# Side-chain changes in a nanobody designed against 4-hydroxybenzoyl-CoA thioesterase

The target is bacterial 4-hydroxybenzoyl-CoA thioesterase: MTQPVPALEAVQKILDPVFPGLMGVRLLTLEPERVIAELVVRPDLCTVGGILHGGAYMAFADTLGAVGTLINMPQGKRTTTTDSSTKFISGARVNSAVTGESIALHRGRTTMVWQTTIRSAEGKLCAVVTQTQLILEA

The starting nanobody, numbered sequentially rather than by an antibody scheme: ELQLVESGGGLVQAGGSLTVSCAASGFTFSNYNMHWSRQAPGKERELVATITVKGDAYYADTVKGRFTISRDNAKNTLYLQMNSLKPEDTAMYYCARLNSPKAGSFYWGQGTQVTVSG

Co-folded model of the target and the binder:
């Protein structure tokens, strides 16, 4: 049986005071197998060439996979990223916005695997990230 | 039901000013970054301005210094003040929010036409 997904606003409140909130991650969709979010490509998230920093892509995707795991894992557990692999495909220009869509590839008792696709506002593929989340006792 | 309704477009002479606005409904407006995009004849849509949930504004180089985006969360309304207009600014202007069901695309209204003559 599928457990109720937490309210999007409640999860956003968890993110806002910590690093995802500092980056400006805004959740758009929370579903058991699918998490979607937006990130504005602010100048301070960019490389010197005015495109989104590779590390910002990685941190954005890490947030989505962690949120995906959070909304699926049993109450009272915690999660951490054990592996993340990023393919950088295209730049996202400064002062634009990107979306991330994270799809569950595996939702197990002790691990979950997420693939996050990051696209520009125009739909251009910018990055693909695959990550493993470990589920741990609190 | 999510709706974005743009208004305030019109014909203006080069060097003039115009404010367009967008009435939003069907979602919690204050929880979303909001954007203005435009599409000129024969061109692709261009994201021209963004205002975040915190009220910070970001602009494309083509409009920086001339356009001001703002929001009124109490009225669920987004604004774009356009100054020093050029013929190149002639376009359909769309209020936009990123589309929750479909990543990589905007959810936008019908648009409002701005035509800059001279």
């Amino acid at each position: 049986m599928t457990q109720p997904v937490p309210a999007l606003e409640a999860v956003q409140k968890i993110l806002d005071p910590v690093f995802p909130g500092l980056m400006g991650v805004r959740l758009l969709t929370l579903e058991p197998e699918r998490v979607i979010a937006e990130l504005v490509v602010r100048p301070d998230l960019c490389t010197v060439g005015g495109i989104l920093h590779g590390g910002a892509y990685m941190a954005f995707a890490d947030t989505l996979g962690a949120v995906g795991t959070l909304i699926n894992m049993p109450q009272g557990k915690r999660t951490t990223t054990t592996d993340s692999s990023t393919k950088f495909i295209s730049g996202a220009r400064v002062n634009s916005a990107v979306t991330g869509e994270s799809i569950a590839l595996h939702r197990g008792r002790t691990t979950m695997v997420w693939q996050t696709t990051i696209r520009s506002a125009e739909g251009k593929l910018c990055a693909v990230v695959t990550q493993t989340q470990l589920i741990l006792e609190a | 039901e999510l709706q974005l309704v743009e208004s305030g477009g019109g014909l203006v002479q080069a060097g003039g000013s115009l404010t367009v606005s967008c009435a939003a409904s069907g979602f919690t407006f204050s929880n979303y970054n909001m954007h203005w995009s435009r599409q000129a004849p024969g061109k692709e849509r261009e994201l021209v301005a963004t205002i975040t949930v915190k009220g910070d504004a970001y602009y494309a180089d083509t409009v920086k210094g001339r356009f001001t985006i703002s929001r009124d969360n109490a009225k669920n309304t987004l604004y774009l003040q356009m100054n020093s207009l050029k013929p190149e600014d002639t376009a359909m202007y769309y209020c936009a929010r990123l589309n929750s069901p479909k990543a990589g695309s905007f959810y936008w209204g019908q648009g409002t036409q701005v035509t800059v003559s001279g």

All structures and binding outcomes here are computational estimates, and none has been measured.

Trial 1. Y58I/K102Y alters two binder loops. In CDR2, Y58 lies against target V40, R42, P43 and N95, while K102 in CDR3 has no lasting contact. The pair is predicted to weaken binding greatly, so the starting design remains the parent sequence. I58 reaches only R42 and N95, and Y102 finds no partner. Losing the broad aromatic ring at 58 is the likely cause, although the two mutations are not separated.

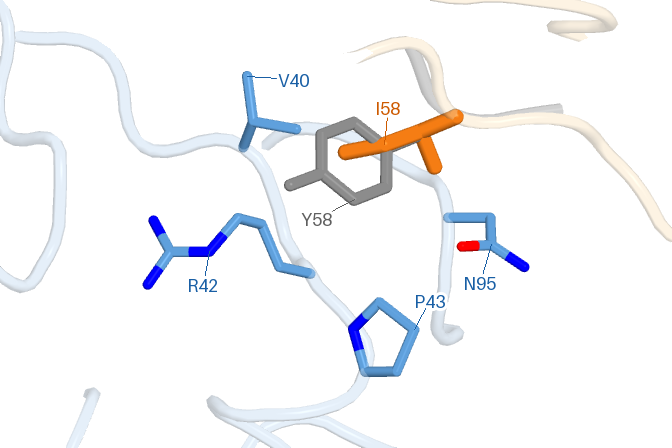
Y58I beside target V40, R42, P43 and N95, with the old side chain gray, the new one orange and target residues blue. Dashes in these pictures mark polar contacts in a single prediction; the discussion ignores those that don't recur across predictions.

Trial 2. F106Y adds a hydroxyl to a CDR3 ring that rests on target A121. The mutation is predicted to be beneficial and enters the parent sequence. Y106 keeps the A121 contact and hydrogen bonds to target E38, a strand residue already bonded by binder N33 and H35. Nearby, binder L98 gains packing on target L28, and N33 loses its packing on E38. A carboxylate can accept several hydrogen bonds, so the extra donor probably explains the gain.

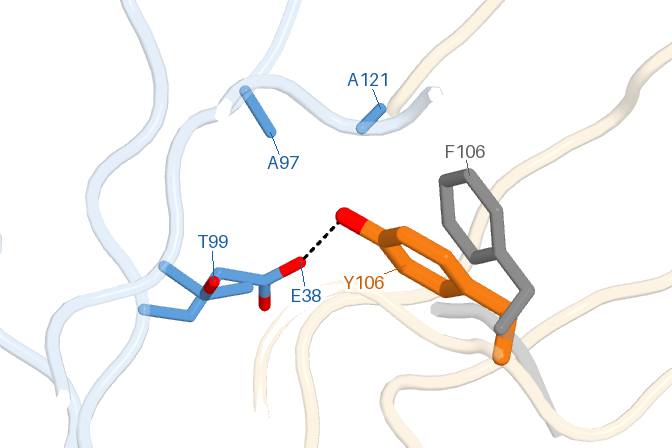
F106Y with target E38, A97, T99 and A121.

Trial 3. Y58D puts a short acid in place of the ring covering target V40, R42, P43 and N95. By the model, this variant is far less likely to bind, and it is dropped. D58 touches only N95 and forms no salt bridge with R42. Aspartate seems too small and polar to cover this patch.

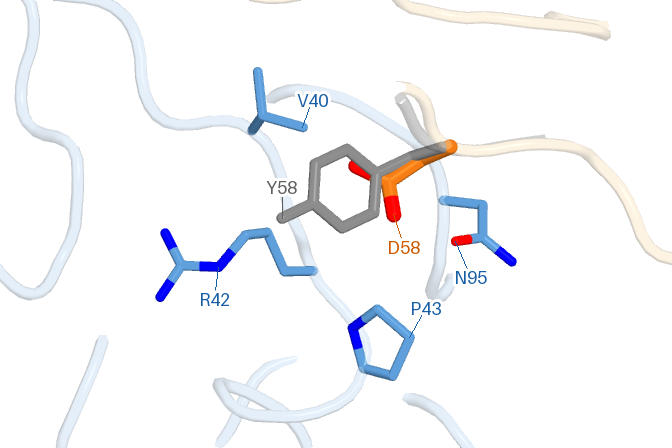
Y58D with target V40, R42, P43 and N95.

Trial 4. N31E changes a CDR1 residue that makes a backbone hydrogen bond to target R26. The predicted effect is neutral, and the parent sequence stands. E31 keeps the bond, which does not require a particular side chain. Its negative charge sits near that of target E9, apparently at little net cost.

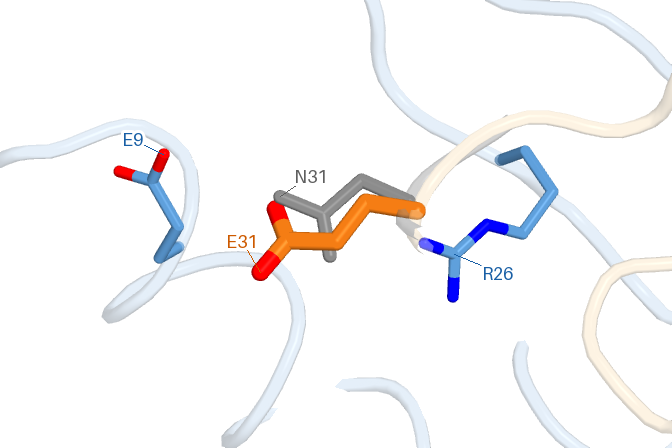
N31E with target E9 and R26.

Trial 5. L98A/S100P changes two CDR3 residues. L98 contacts target L28, E38 and T99, while S100 touches L28 and bonds through its backbone to target T29. Together the mutations are predicted to strengthen binding, and both are carried forward. A98 only grazes the former partners, P100 keeps both of serine's contacts, and binder N31 loses its bond to target R26. These contacts do not explain the gain, and neither mutation can be credited alone.

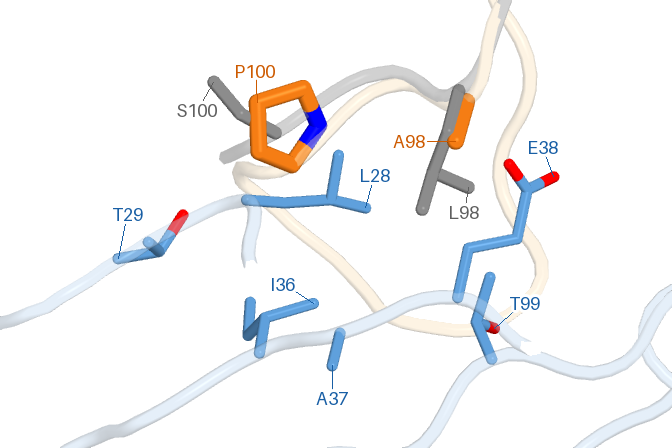
L98A/S100P with target L28, T29, I36, E38 and T99.

Trial 6. N31F/V53W places aromatic rings in CDR1 and CDR2, where N31 now just brushes target E9 and R26, and V53 leans on R26. Predicted binding is essentially unchanged, and neither mutation is kept. F31 packs against target L8, E9, Q12 and R26 and restores the backbone bond to R26, while W53 covers target G24 and R26. The cost of burying polar groups may offset the added contact.

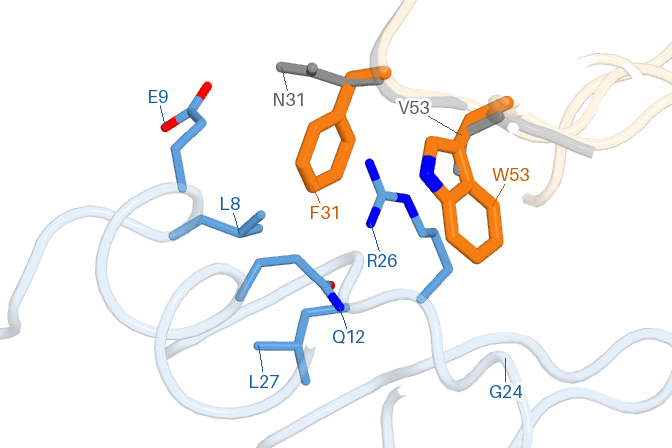
N31F/V53W with target L8, E9, Q12, G24 and R26.

Trial 7. P100Q replaces the proline that touches target L28 and makes a backbone bond to T29. It is predicted to be neutral, so proline stays. Q100 preserves both interactions and adds a hydrogen bond to the L28 backbone. Binder N31 regains its bond to target R26, and binder A98 meets target E38. The proline ring thus appears dispensable here.

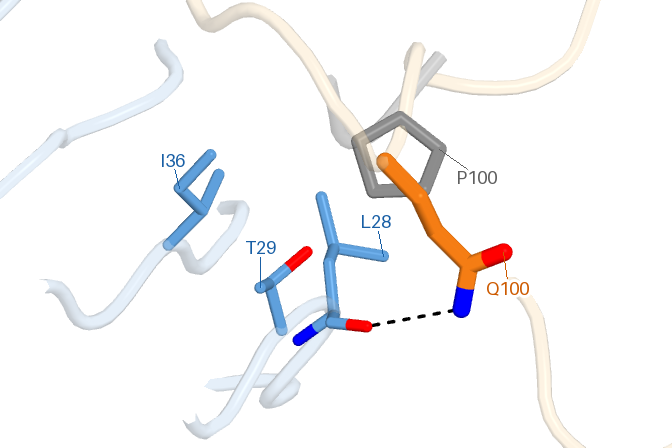
P100Q with target L28, T29 and I36.

Trial 8. P101R replaces the next CDR3 proline, whose backbone bonds to target R34. The variant is more likely to bind, by the model, and becomes the parent sequence. R101 makes only that same bond, but binder A103 now settles on target G100 and forms a backbone hydrogen bond to target E101. Since the arginine side chain gains no steady partner, the benefit may come from freeing the loop of proline's backbone restraint.

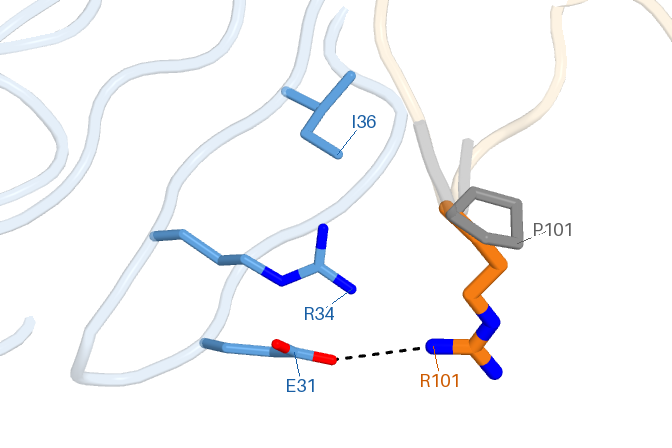
P101R with target E31, R34 and I36.

Trial 9. Y59R changes a CDR2 residue that holds target N95 through a backbone hydrogen bond. The model finds binding about as likely as before, and Y59 is retained. R59 makes the same bond, which suggests that the main chain does the work here.

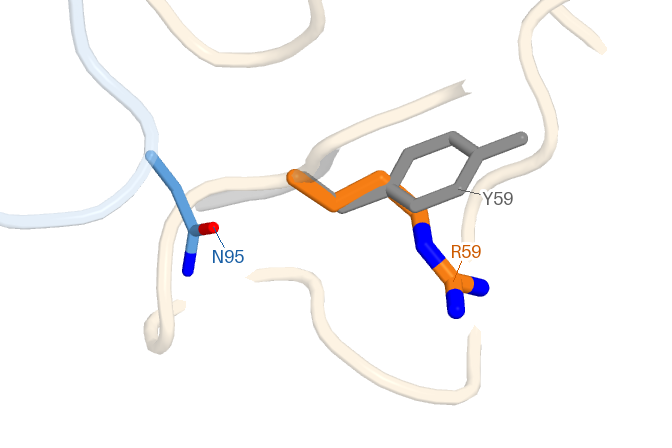
Y59R with target N95.

Trial 10. T50I makes a CDR2 side chain that sits on target V40 larger and fully nonpolar. The prediction is neutral, and the mutation is left out. I50 extends to target S96 and A97 as well as V40, and binder Y106 picks up target T99. There seems to be room here, but little reward for filling it.

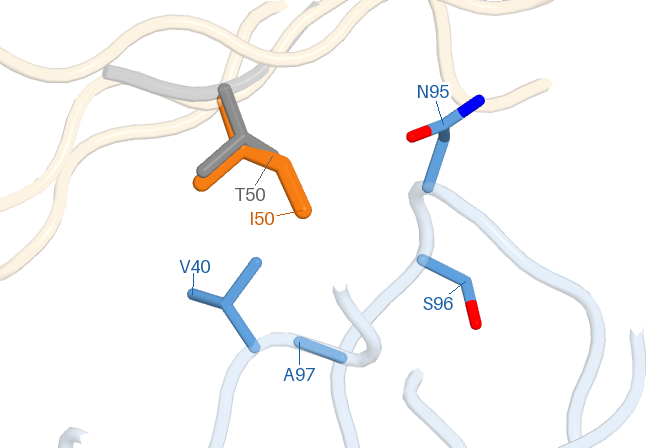
T50I with target V40, N95, S96 and A97.

Trial 11. Y59L substitutes an aliphatic side chain for the tyrosine whose backbone bonds to target N95. It is predicted neither to strengthen nor to weaken binding, and the parent sequence is unchanged. The bond persists, and binder framework residue L47 gains contact with target A121. This again fits a main-chain role for position 59.

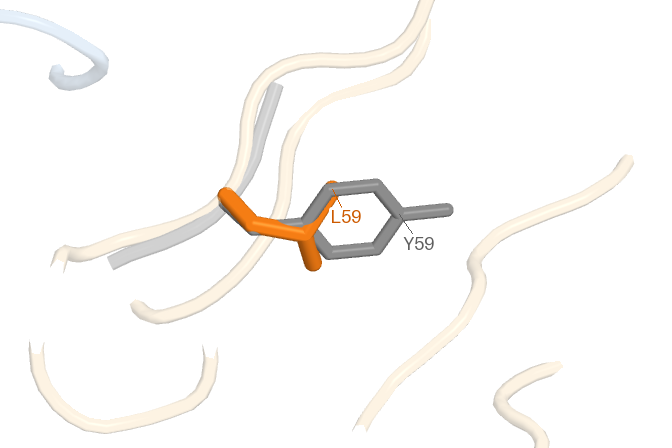
Y59L, with no target residue near enough to draw.

Trial 12. A103Y enlarges a CDR3 residue that nestles against target T99 and G100 and makes a backbone bond to target E101. The mutation is predicted to be deleterious and is discarded. Y103 packs against target E101, T117 and R119 and hydrogen bonds to R119, but gives up alanine's packing and backbone bond. The bulky ring probably keeps the loop from lying close along the target strand.

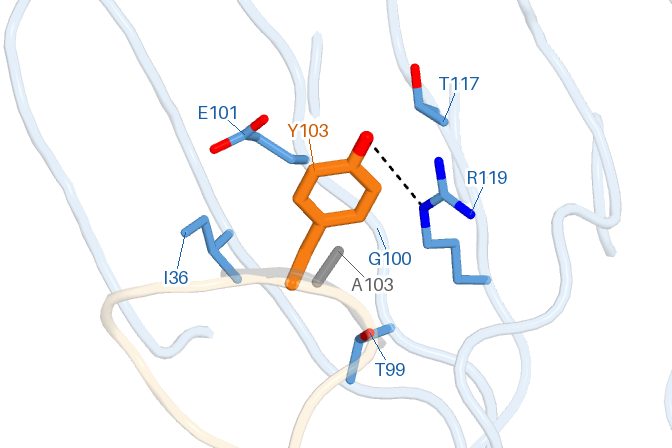
A103Y with target T99, G100, E101, T117 and R119.

Trial 13. H35N/R101L changes the CDR1 histidine that hydrogen bonds to target E38 and the CDR3 arginine whose backbone bonds to target R34. By the model, the pair makes binding less likely, and it is not adopted. N35 has no stable contact. L101 keeps its backbone bond, but binder A103 loses its hold on target G100 and E101. Asparagine may be too short to reach E38, though either mutation could contribute.

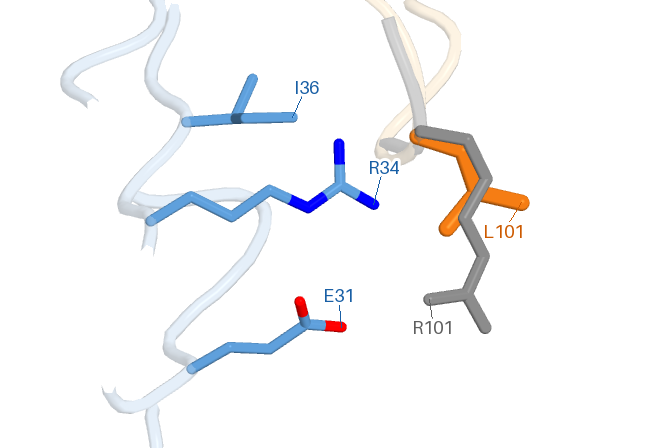
R101L with target E31, R34 and I36.

Trial 14. S30K adds a positive charge at a CDR1 position with no persistent target contact. Predicted binding stays about level, and serine remains. K30 also finds no partner, presumably because it lies outside the interface.

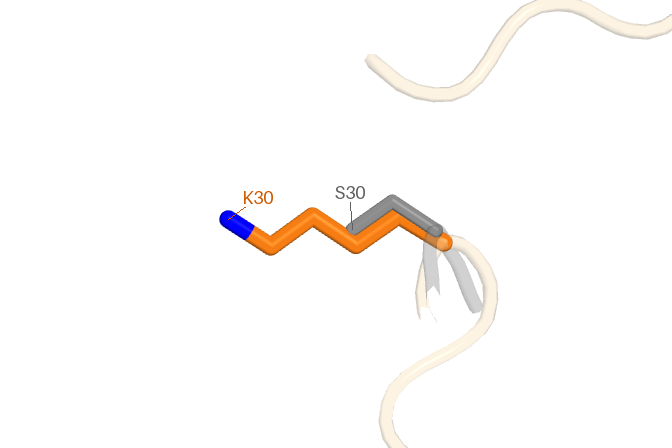
S30K, with no target residue near enough to draw.

Trial 15. R101F puts an aromatic ring on the residue whose backbone bonds to target R34. This is predicted to be neutral, and arginine stays. F101 keeps that bond, while binder A103 loses its bond to target E101. Neither a positive charge at binder position 101 nor the A103 bond appears essential, consistent with the earlier gain coming from removing proline.

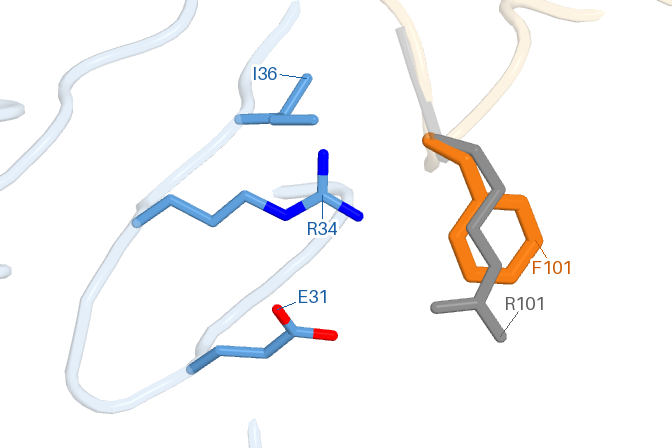
R101F with target E31, R34 and I36.

Trial 16. Y59W/G104D alters two residues that make backbone hydrogen bonds, Y59 to target N95 and G104, in CDR3, to target T99. The combination is predicted to weaken binding and is set aside. W59 keeps its bond, whereas D104 loses T99 and only skims target R119 and G123. Binder A103 also lets go of target G100 and E101. Because position 59 tolerates other side chains, G104D is the likelier cause, perhaps because the close approach needs glycine, but it is not tested alone.

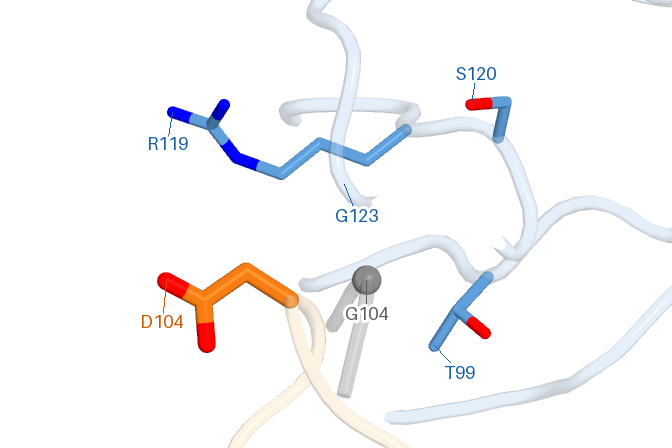
G104D with target T99, R119, S120 and G123.

Trial 17. K102G/S105T changes two CDR3 residues: K102 scarcely reaches target I36 and E101, and S105 has no regular partner. The variant is about equally likely to bind, by the model, and is not carried forward. G102 makes only glancing contacts and T105 no steady ones. Binder A98 gains packing on target L28 and E38, while binder A103 gains target R119 and loses its bond to E101. These small shifts may cancel.

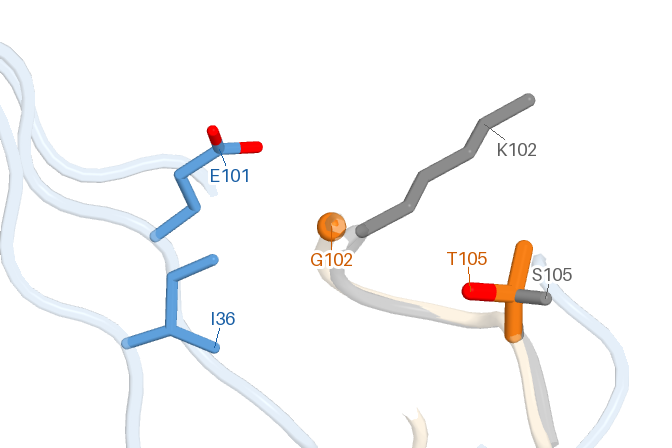
K102G/S105T with target I36 and E101.

Trial 18. Y58Q/N99V replaces the ring lying on target V40, R42, P43 and N95, along with a CDR3 asparagine that lightly touches target L28 and I36. The pair is predicted to be strongly deleterious and is rejected. Q58 retains only V40 and R42, V99 grazes L28, and binder A103 loses its contacts with target G100 and E101. The other variants at 58 point to the missing tyrosine, although N99V may also disturb CDR3.

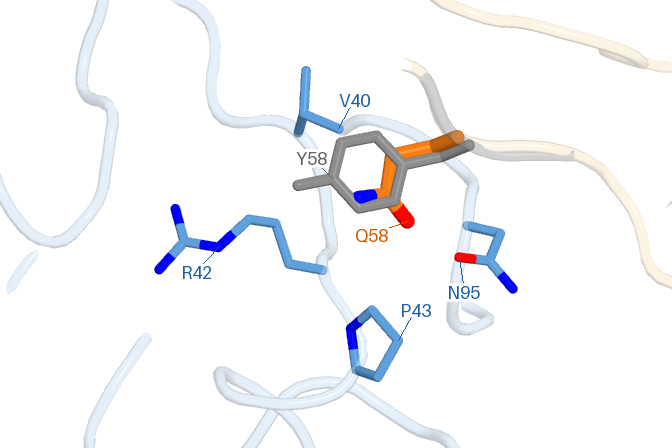
Y58Q with target V40, R42, P43 and N95.

The best design overall carries L98A/S100P/P101R/F106Y. By the model, it is far more likely to bind than the starting design, and its interface is predicted with confidence.

Its sequence: ELQLVESGGGLVQAGGSLTVSCAASGFTFSNYNMHWSRQAPGKERELVATITVKGDAYYADTVKGRFTISRDNAKNTLYLQMNSLKPEDTAMYYCARANPRKAGSYYWGQGTQVTVSG

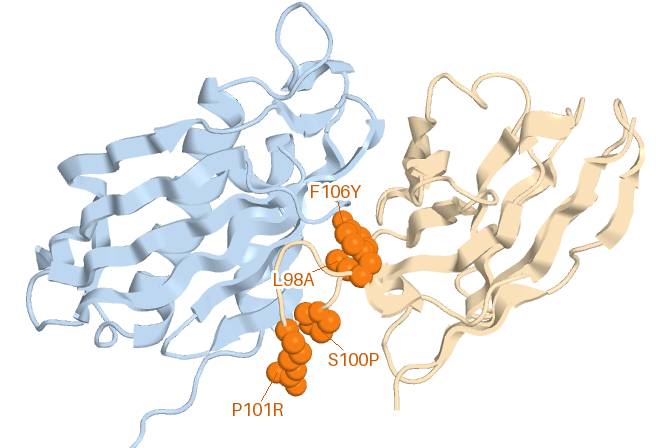
The final complex, with the target pale blue, the binder pale orange and side chains that differ from the start as orange spheres.

Against this target, the predictions favor tyrosine at binder position 58, spread across target V40, R42, P43 and N95. They also favor hydrogen-bond donors around target E38, supplied by binder N33, H35 and Y106. Binder Y32 and P100 cover target L28, while binder T50 and V53 rest on target V40 and R26, respectively.

In CDR3, the predictions favor residues that let the backbone lie along the target's strands: a residue other than proline at 101 (arginine and phenylalanine fare alike), a small alanine at 103 and probably glycine at 104. A98 and P100 are favored as a pair, though glutamine serves about as well at 100.

The changes to avoid, by the model, are a smaller nonaromatic side chain at binder position 58, bulk at 103, and probably aspartate at 104 or the loss of H35. Binder positions 30, 31, 50, 53, 59, 102 and 105 accept substitutions without predicted gain, even where the new side chain touches more of the target.